Editing a nanobody against a MarR-type protein

A phenylalanine on one of the target's helices offers its ring to a binder, with a glutamate one turn along and several lysines nearby. The target is an HTH marR-type domain-containing protein from the Terrabacteria group, possibly just one domain of it. All structures and binding outcomes here are computed, and none has been checked by experiment.

Target: MMLEEEMLRSYINMSANIKENRLLSDLSFNEIMVMNLIVEEEMSFKELQNRLNILKSQLNRIINDLKNKSLIETYIPLDDKRKLMIKKGSNIALYFKEHEKMLKLMSLVKKELGENDFKKLIELLNKTTSVIKGVEND

Starting nanobody: QVQLQESGGGLVQAGGSLRLSCAASGNVSGIVYMGWYRQAPGKEREFVAGIFRGRKFYADSVKGRFTISRDNAKNTVYLQMNSLKPEDTAVYYCAAFTSDDLDIYWGQGTQVTVSS

Predicted structure:
Amino acid sequence: MMLEEEMLRSYINMSANIKENRLLSDLSFNEIMVMNLIVEEEMSFKELQNRLNILKSQLNRIINDLKNKSLIETYIPLDDKRKLMIKKGSNIALYFKEHEKMLKLMSLVKKELGENDFKKLIELLNKTTSVIKGVEND
Amino acid sequence: QVQLQESGGGLVQAGGSLRLSCAASGNVSGIVYMGWYRQAPGKEREFVAGIFRGRKFYADSVKGRFTISRDNAKNTVYLQMNSLKPEDTAVYYCAAFTSDDLDIYWGQGTQVTVSS
């Protein structure tokens, strides 16, 4: 079997098992990605859409779900009535709790792999992501 | 169980400063989050600032004016509030959770009043 095929099978299998662990989570990956972008600073809908590189309809659904969970609030600035802003909501601690659950899962993985192998895995994943991003731009 | 005790609230003129403290006691090992929320009359409680595993976060309305810090040895979080405005008037609540149970613990709150 080609190494490229082995890599694809490993990625699919890892993704499926991460999704299974996410069944205990209150937040989807897309919701976590939005929260991660706005947790430090509010963003406009357009800026958030550009950063995530997703369809407007997809982002609308994510924003509505996050509002229903009180994780975000939206408002229209007085000086620009066409600009929709997204900021942290009152239930922001839910995001931190979900993040802590993921950190605990990663701690178990690190314990099983050992620190050196875990560091190497992070390095290789970052390199792989950089290569993939370069292809998408072409 | 974690108990939280706020202090440092009071009355201050606009443009002034206050420093809030929140001391944690009880089962304080494993606290991974400490933060500040506020509630003005007739409004919902809103996030002000927090520290999660050493990372600091601020509401955009207070960024640049407020500074959060934590003394891990004393299990105490501080909120330095500078350039205070009348709209900062609220009851300020301390919040925390541990890695073990993830339940959010709240203090009783401390009143901050900013006069014009």
């Amino acid at each position: 079997m080609m190494l490229e095929e082995e890599m694809l099978r490993s990625y699919i299998n890892m993704s499926a098992n991460i999704k299974e662990n996410r069944l205990l989570s209150d937040l989807s990956f897309n919701e976590i990605m939005v929260m991660n972008l706005i947790v430090e600073e509010e963003m406009s809908f357009k800026e958030l859409q550009n950063r995530l590189n997703i369809l407007k309809s997809q982002l609308n659904r994510i924003i509505n779900d996050l509002k229903n969970k009180s994780l975000i609030e939206t408002y229209i600035p007085l000086d620009d009535k066409r600009k929709l802003m997204i900021k942290k909501g009152s239930n922001i601690a839910l995001y931190f709790k979900e993040h802590e659950k993921m950190l605990k899962l990663m701690s178990l993985v690190k314990k099983e792999l050992g620190e050196n192998d875990f560091k190497k895995l992070i390095e290789l994943l970052n390199k792989t992501t950089s290569v993939i991003k370069g292809v998408e731009n072409d | 169980q974690v108990q939280l005790q706020e202090s440092g609230g009071g009355l201050v003129q606009a443009g002034g400063s206050l420093r809030l403290s929140c001391a944690a006691s009880g089962n304080v090992s494993g606290i991974v989050y400490m933060g500040w929320y506020r509630q003005a009359p007739g409004k919902e409680r809103e996030f002000v600032a927090g520290i999660f595993r050493g990372r600091k976060f601020y509401a955009d309305s207070v960024k640049g004016r407020f500074t959060i810090s934590r003394d891990n040895a004393k299990n105490t979080v501080y909120l330095q509030m500078n350039s205070l405005k009348p709209e900062d008037t609220a009851v300020y609540y301390c919040a925390a959770f541990t890695s073990d149970d993830l339940d959010i613990y709240w203090g009783q709150g401390t009143q901050v009043t900013v006069s014009s």

Residues are numbered sequentially along each chain, without an antibody numbering scheme. That phenylalanine is the target's Phe96, and at the start the binder's Tyr33, Phe52, Phe57 and Phe97 surround it. Each step edits the running best, initially the starting nanobody, and is compared with it.

What happens when R53L and Y58S are made together in CDR2?

Result: Computed binding goes down sharply. Originally the binder's Arg53 forms a salt bridge with the target's Glu100, and its Tyr58 makes a backbone hydrogen bond to the target's Lys88. Leucine cannot pair charges, and serine removes a large ring. The variant has no reliable placement on the target, and the two effects cannot be separated.

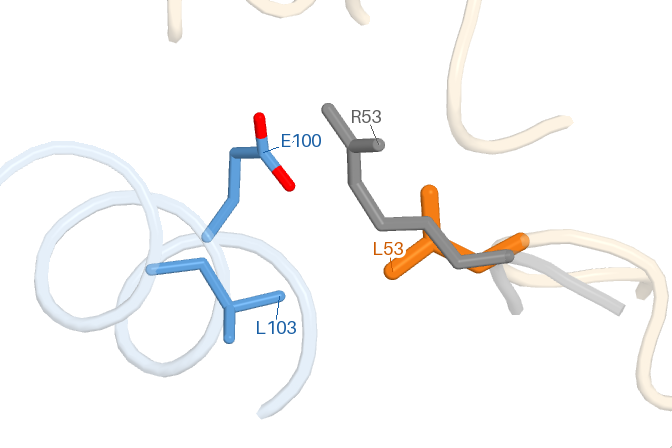
R53L near the target's Glu100 and Leu103, with the old side chain gray, the new one orange and target residues blue. Here and below, any dashes link polar atoms that lie close in one sampled model; a bond that most other predictions lack is treated as absent in the text.

How does the design respond to F52W in CDR2 with F97Y in CDR3?

Result: The predicted effect is strongly negative. The binder's Phe52 lies against the target's Phe96, His99, Glu100 and Leu103, while its Phe97 meets the target's Phe96 and Lys97. With a bigger ring at one position and a hydroxyl at the other, no dependable complex emerges. Either might crowd a close fit.

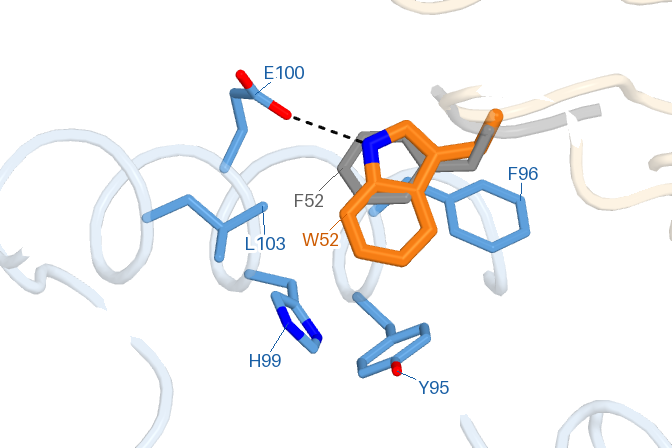
F52W beside the target's Tyr95, Phe96, His99, Glu100 and Leu103.

What if F52W is paired with its neighbor R53A?

Result: The variant is predicted to bind far more weakly. Tryptophan again enlarges the binder's ring beside the target's Phe96, while alanine removes the charge that pairs with the target's Glu100. The binding arrangement becomes uncertain. Tryptophan is common to both of these losses, but neither tests it alone.

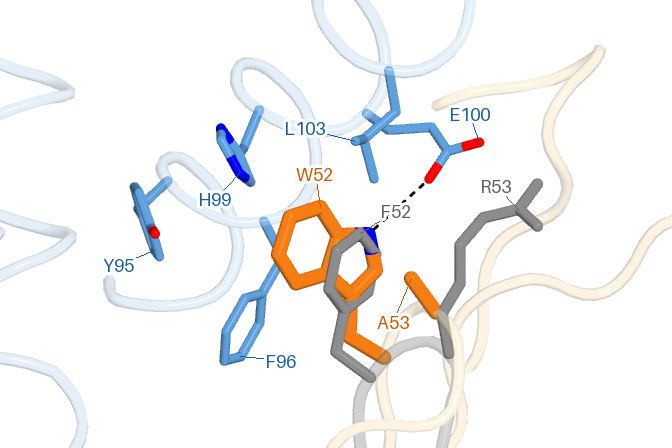
F52W and R53A with the target's Phe96, His99, Glu100 and Leu103.

What comes of F52V in CDR2 together with L102E in CDR3?

Result: Computed binding goes down. Of the old ring's partners, valine reaches only the target's Phe96. The binder's Leu102 lies along the target's Lys97, Glu100 and Lys101, with a backbone hydrogen bond to Lys97, whereas glutamate just grazes the target's Leu23 and Lys97. The binder's Asp100 gains a salt bridge to the target's Lys104, but its Ser99 loses a hydrogen bond to the target's Glu100. Either edit could account for the decline.

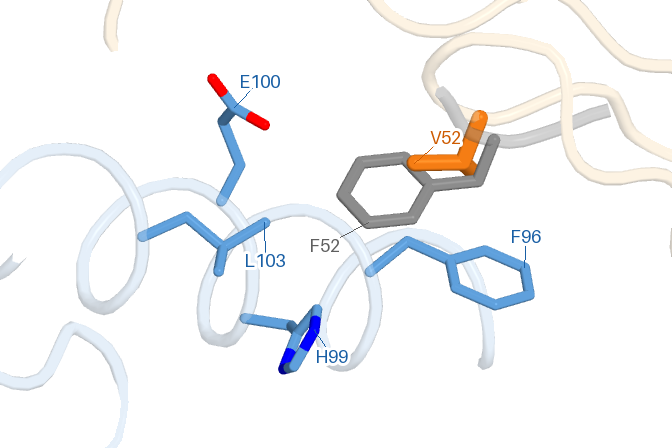
F52V among the target's Phe96, His99, Glu100 and Leu103.

What does Y33D do in CDR1?

Result: This edit is predicted to be very harmful. The binder's Tyr33 rests against the target's Phe96, and with aspartate the model cannot settle on a complex. A short, charged side chain is probably a poor substitute for a ring beside this nonpolar surface.

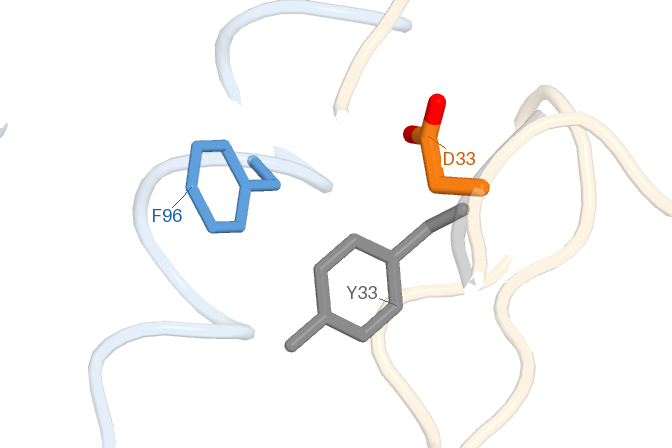
Y33D, laid onto the earlier design's pose, beside the target's Phe96.

And Y33T, at the same position?

Result: Again computed binding goes down steeply, leaving no trustworthy placement. Threonine is uncharged, so charge cannot be the whole explanation at binder position 33. Both replacements lack the reach and flat face that tyrosine presents to the target's Phe96.

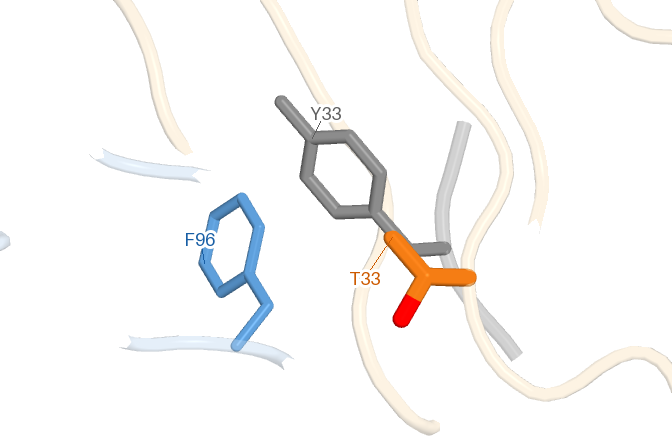
Y33T next to the target's Phe96.

How does F52K fare in CDR2?

Result: It is predicted to be harmless, with binding about level, and is not carried forward. The binder's new lysine still touches the target's Phe96 and Glu100, loses Leu103, and adds a hydrogen bond to His99 and a salt bridge to Glu100. Its long carbon chain and charged tip may together make up for the ring, even though the binder's Ser99 loses its hydrogen bond.

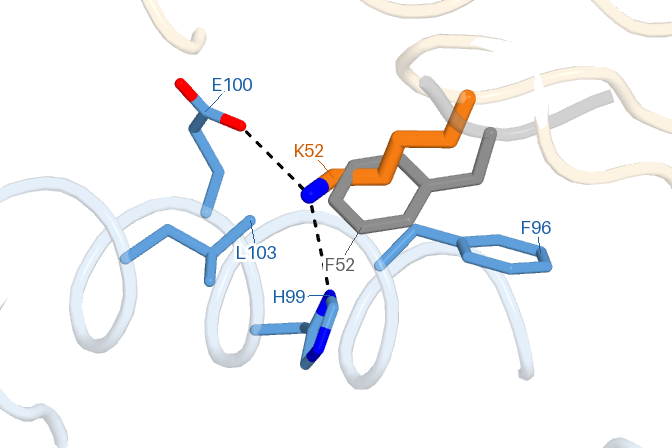
F52K with the target's Phe96, His99, Glu100 and Leu103.

What is the effect of L102Y in CDR3?

Result: The predicted effect is negative. Like leucine, the binder's tyrosine lies along the target's Lys97, Glu100 and Lys101 and keeps the backbone hydrogen bond, so its bulk finds no new partner. The bond from the binder's Ser99 to the target's Glu100 disappears, but it also does so with F52K, so the contacts do not fully explain the drop.

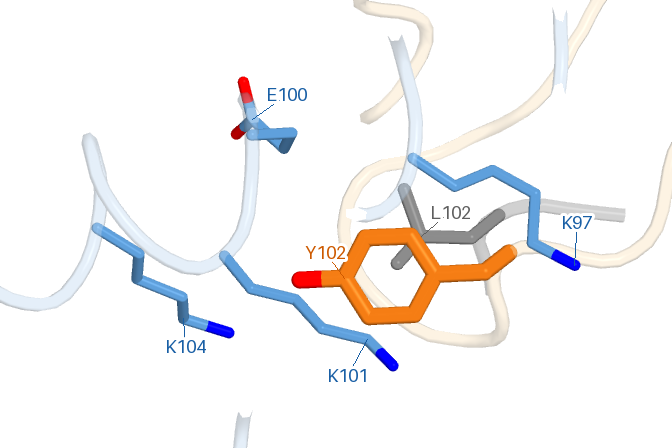
L102Y alongside the target's Lys97, Glu100, Lys101 and Lys104.

What follows from V32L and Y33M, side by side in CDR1?

Result: Much weaker binding is predicted. Before the edits, the binder's Val32 touches the target's Glu100 and its Tyr33 touches the target's Phe96; afterward no convincing complex is found. Methionine is nonpolar but has no ring, which fits the other losses at position 33, although the larger leucine may also contribute.

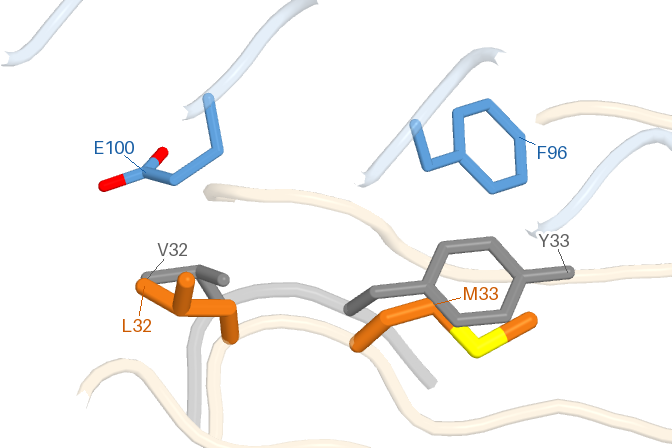
V32L and Y33M near the target's Phe96 and Glu100.

How do F97W and I104V work out in CDR3?

Result: The pair is predicted to be highly harmful. The binder's Phe97 and Ile104 together cover the target's Ala93, Phe96 and Lys97. Enlarging one and shortening the other leaves the nanobody without a clear position. The fit along this helix may depend on shape, but neither edit is isolated.

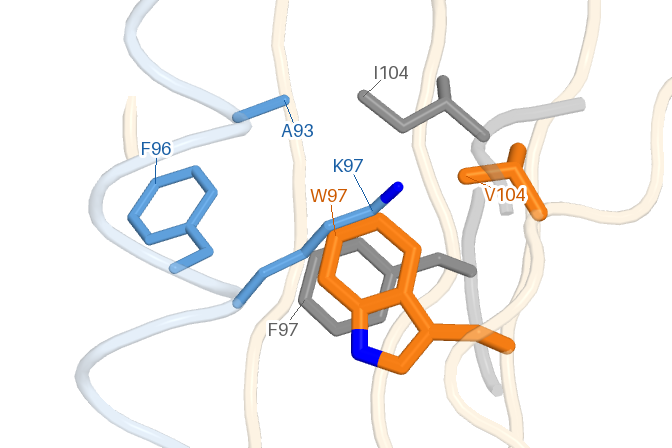
F97W and I104V with the target's Ala93, Phe96 and Lys97.

Where do R53M and F57V, both in CDR2, take the design?

Result: Computed binding goes down by a wide margin, and the modelled arrangement is unreliable. Methionine cannot reproduce the salt bridge from the binder's Arg53 to the target's Glu100. Valine is probably too short to span the target's Val39, Glu40 and Phe96 as the binder's Phe57 does. Either loss could matter.

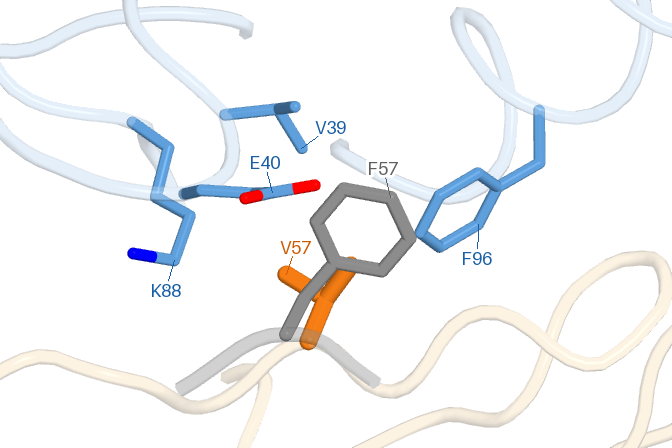
F57V near the target's Val39, Glu40, Lys88 and Phe96.

What does R53E do on its own?

Result: The nanobody is predicted to bind more weakly. Its salt bridge to the target's Glu100 gives way to two nearby negative charges, a likely repulsion that a new contact with the target's Leu103 does not offset. The binder's Ser99 also loses its hydrogen bond. A complex still forms in the model, suggesting that the partner edits contribute to the larger losses with R53L, R53A and R53M.

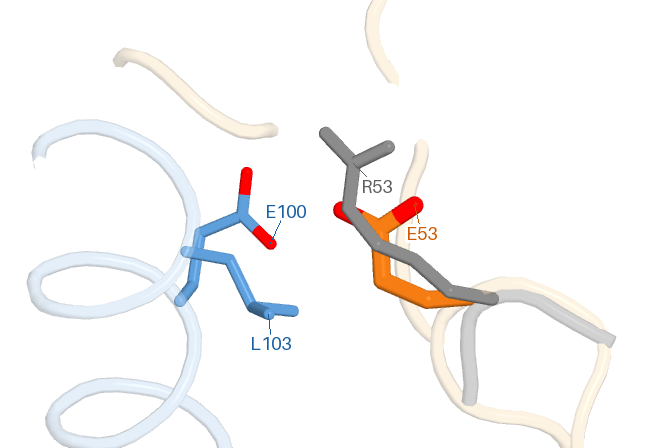
R53E beside the target's Glu100 and Leu103.

What about S29F and I31L in CDR1?

Result: Computed binding goes up, and this variant becomes the running best. Neither binder position touches the target consistently, before or after, and the binder's Leu102 even loses its backbone hydrogen bond to the target's Lys97. The contacts do not explain the gain. One or both edits might influence the shape of the loop carrying the binder's Tyr33.

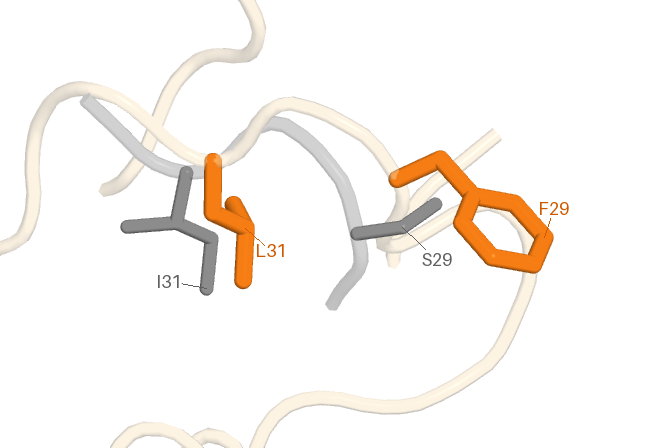
S29F and I31L, with no target residue close enough to be drawn.

How does L102E behave when added by itself to this running best?

Result: It is predicted to be helpful and is carried forward with S29F and I31L. Glutamate gives up leucine's contacts along the target's Lys97, Glu100 and Lys101, only brushing Leu23 and Lys97. The gains lie elsewhere: the binder's Asp100 and Glu46 form salt bridges with the target's Lys104 and Lys87 respectively, and its Tyr37 hydrogen-bonds to the backbone of the target's Ala93. The binder's Tyr58 loses its backbone bond.

Releasing leucine may let the nanobody settle differently, and a negative charge plausibly suits the nearby lysines. The outcome also points toward F52V as the cause of the earlier paired loss, though CDR1 now differs.

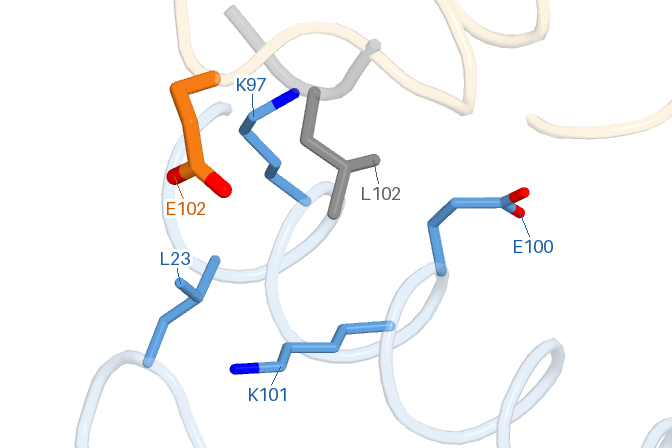
L102E near the target's Leu23, Lys97, Glu100 and Lys101.

What does F52A do in CDR2?

Result: The predicted effect is large and negative. Alanine keeps none of the ring's contacts with the target's Phe96, His99, Glu100 and Leu103. The binder's Tyr58 and Lys63 regain hydrogen bonds elsewhere, while its Ser99 loses one. Unlike lysine, alanine presumably leaves this part of the helix uncovered.

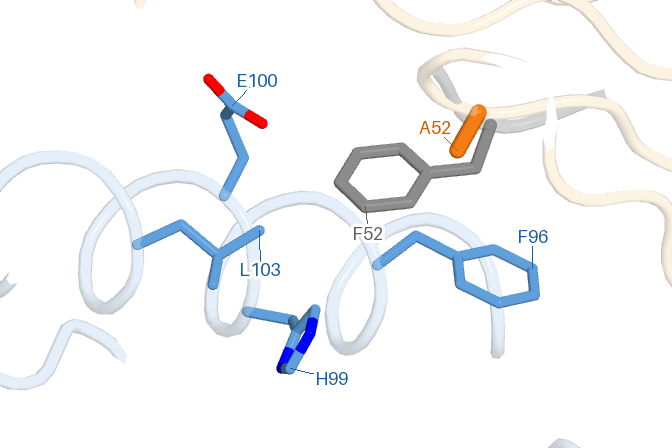
F52A facing the target's Phe96, His99, Glu100 and Leu103.

How does the running best take F57I in CDR2 with F97Y in CDR3?

Result: It is predicted to bind much more weakly, with no credible placement. In the running best, the binder's Phe57 touches the target's Val39 and Phe96, and its Phe97 touches the target's Phe96, Lys97 and Glu100. Losing one ring and making the other more polar may disrupt the enclosure of Phe96, though their shares are unknown.

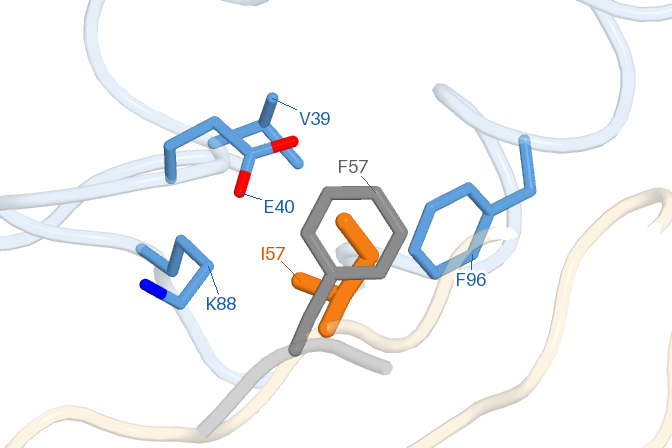
F57I among the target's Val39, Glu40, Lys88 and Phe96.

What changes with F52Y, which adds a single hydroxyl?

Result: Computed binding goes down sharply. The binder's tyrosine stays against the target's Phe96 and His99 and gains hydrogen bonds to His99 and Glu100, but loses Leu103. Farther away, the binder's Tyr37 and Glu46 lose their bonds to the target's Ala93 and Lys87. Accommodating the hydroxyl may shift the nanobody, costing more than the new bonds return.

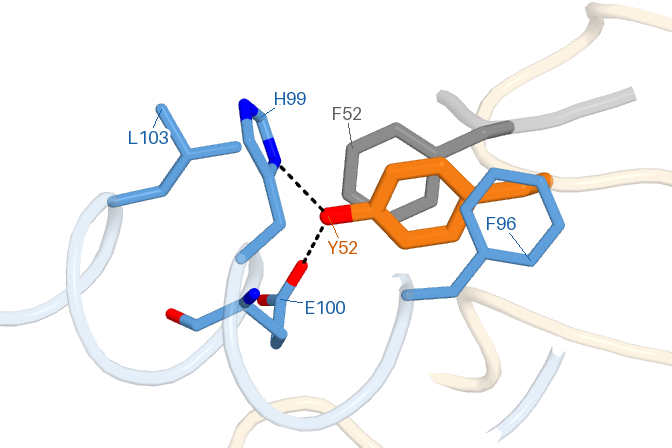
F52Y with the target's Phe96, His99, Glu100 and Leu103.

What do F97L and D100L do together in CDR3?

Result: These edits are predicted to be harmful. Leucine at binder position 97 keeps the target's Lys97 but no longer reaches Phe96 or Glu100. Leucine at binder position 100 gives up the salt bridge to the target's Lys104 and finds no lasting partner. Both losses are plausible causes, and backbone hydrogen bonds gained elsewhere do not compensate.

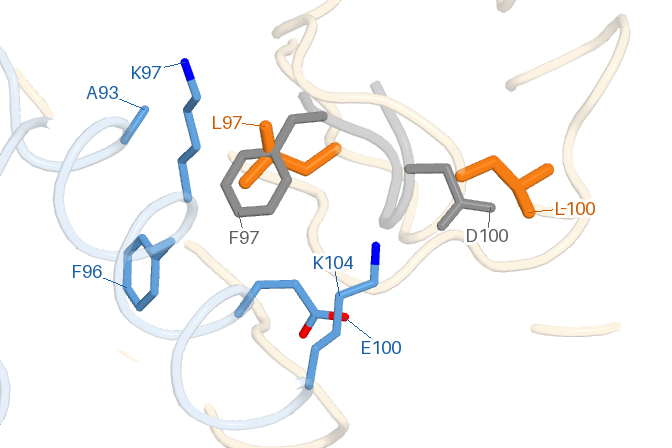
F97L and D100L near the target's Phe96, Lys97, Glu100 and Lys104.

The best design overall carries S29F, I31L and L102E. It is predicted to bind far more tightly than the starting nanobody, though its modelled interface is only moderately confident.

Final nanobody: QVQLQESGGGLVQAGGSLRLSCAASGNVFGLVYMGWYRQAPGKEREFVAGIFRGRKFYADSVKGRFTISRDNAKNTVYLQMNSLKPEDTAVYYCAAFTSDDEDIYWGQGTQVTVSS

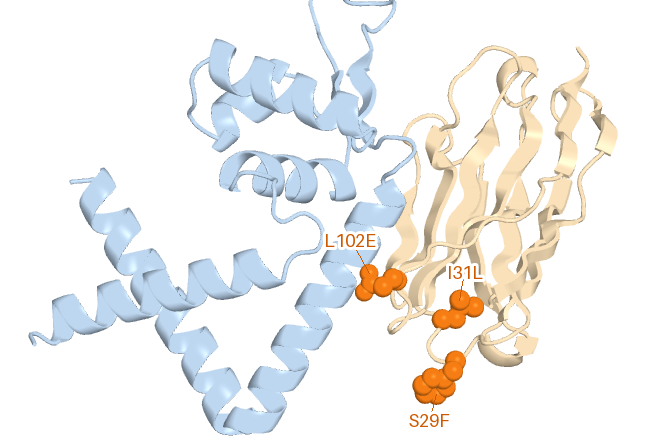
The whole final complex, with the target pale blue, the binder pale orange and side chains that differ from the start as orange spheres.

The predictions favor a binder that surrounds the target's Phe96 with rings: tyrosine at 33 and phenylalanine at 52, 57 and 97. The evidence is most direct at 33 and 52, since 57 and 97 change only in paired edits. Position 52 appears to need both reach and fit, with lysine about as good as phenylalanine in the starting background.

Around those rings, the favored design matches the target's charges, setting the binder's Arg53 against Glu100, Arg55 against Glu40, Asp100 against Lys104 and Glu46 against Lys87. Glutamate is preferred to leucine at binder position 102 when Phe29 and Leu31 are present, and that CDR1 pair helps without steady contact of its own.

The predictions argue against short side chains at 33 or 52, tyrosine at 52 or 102, and a negative charge at 53 facing the target's Glu100. Every pair containing tryptophan also fares poorly. On this target, extra bulk or a new hydrogen bond appears worthwhile only if the rest of the interface holds.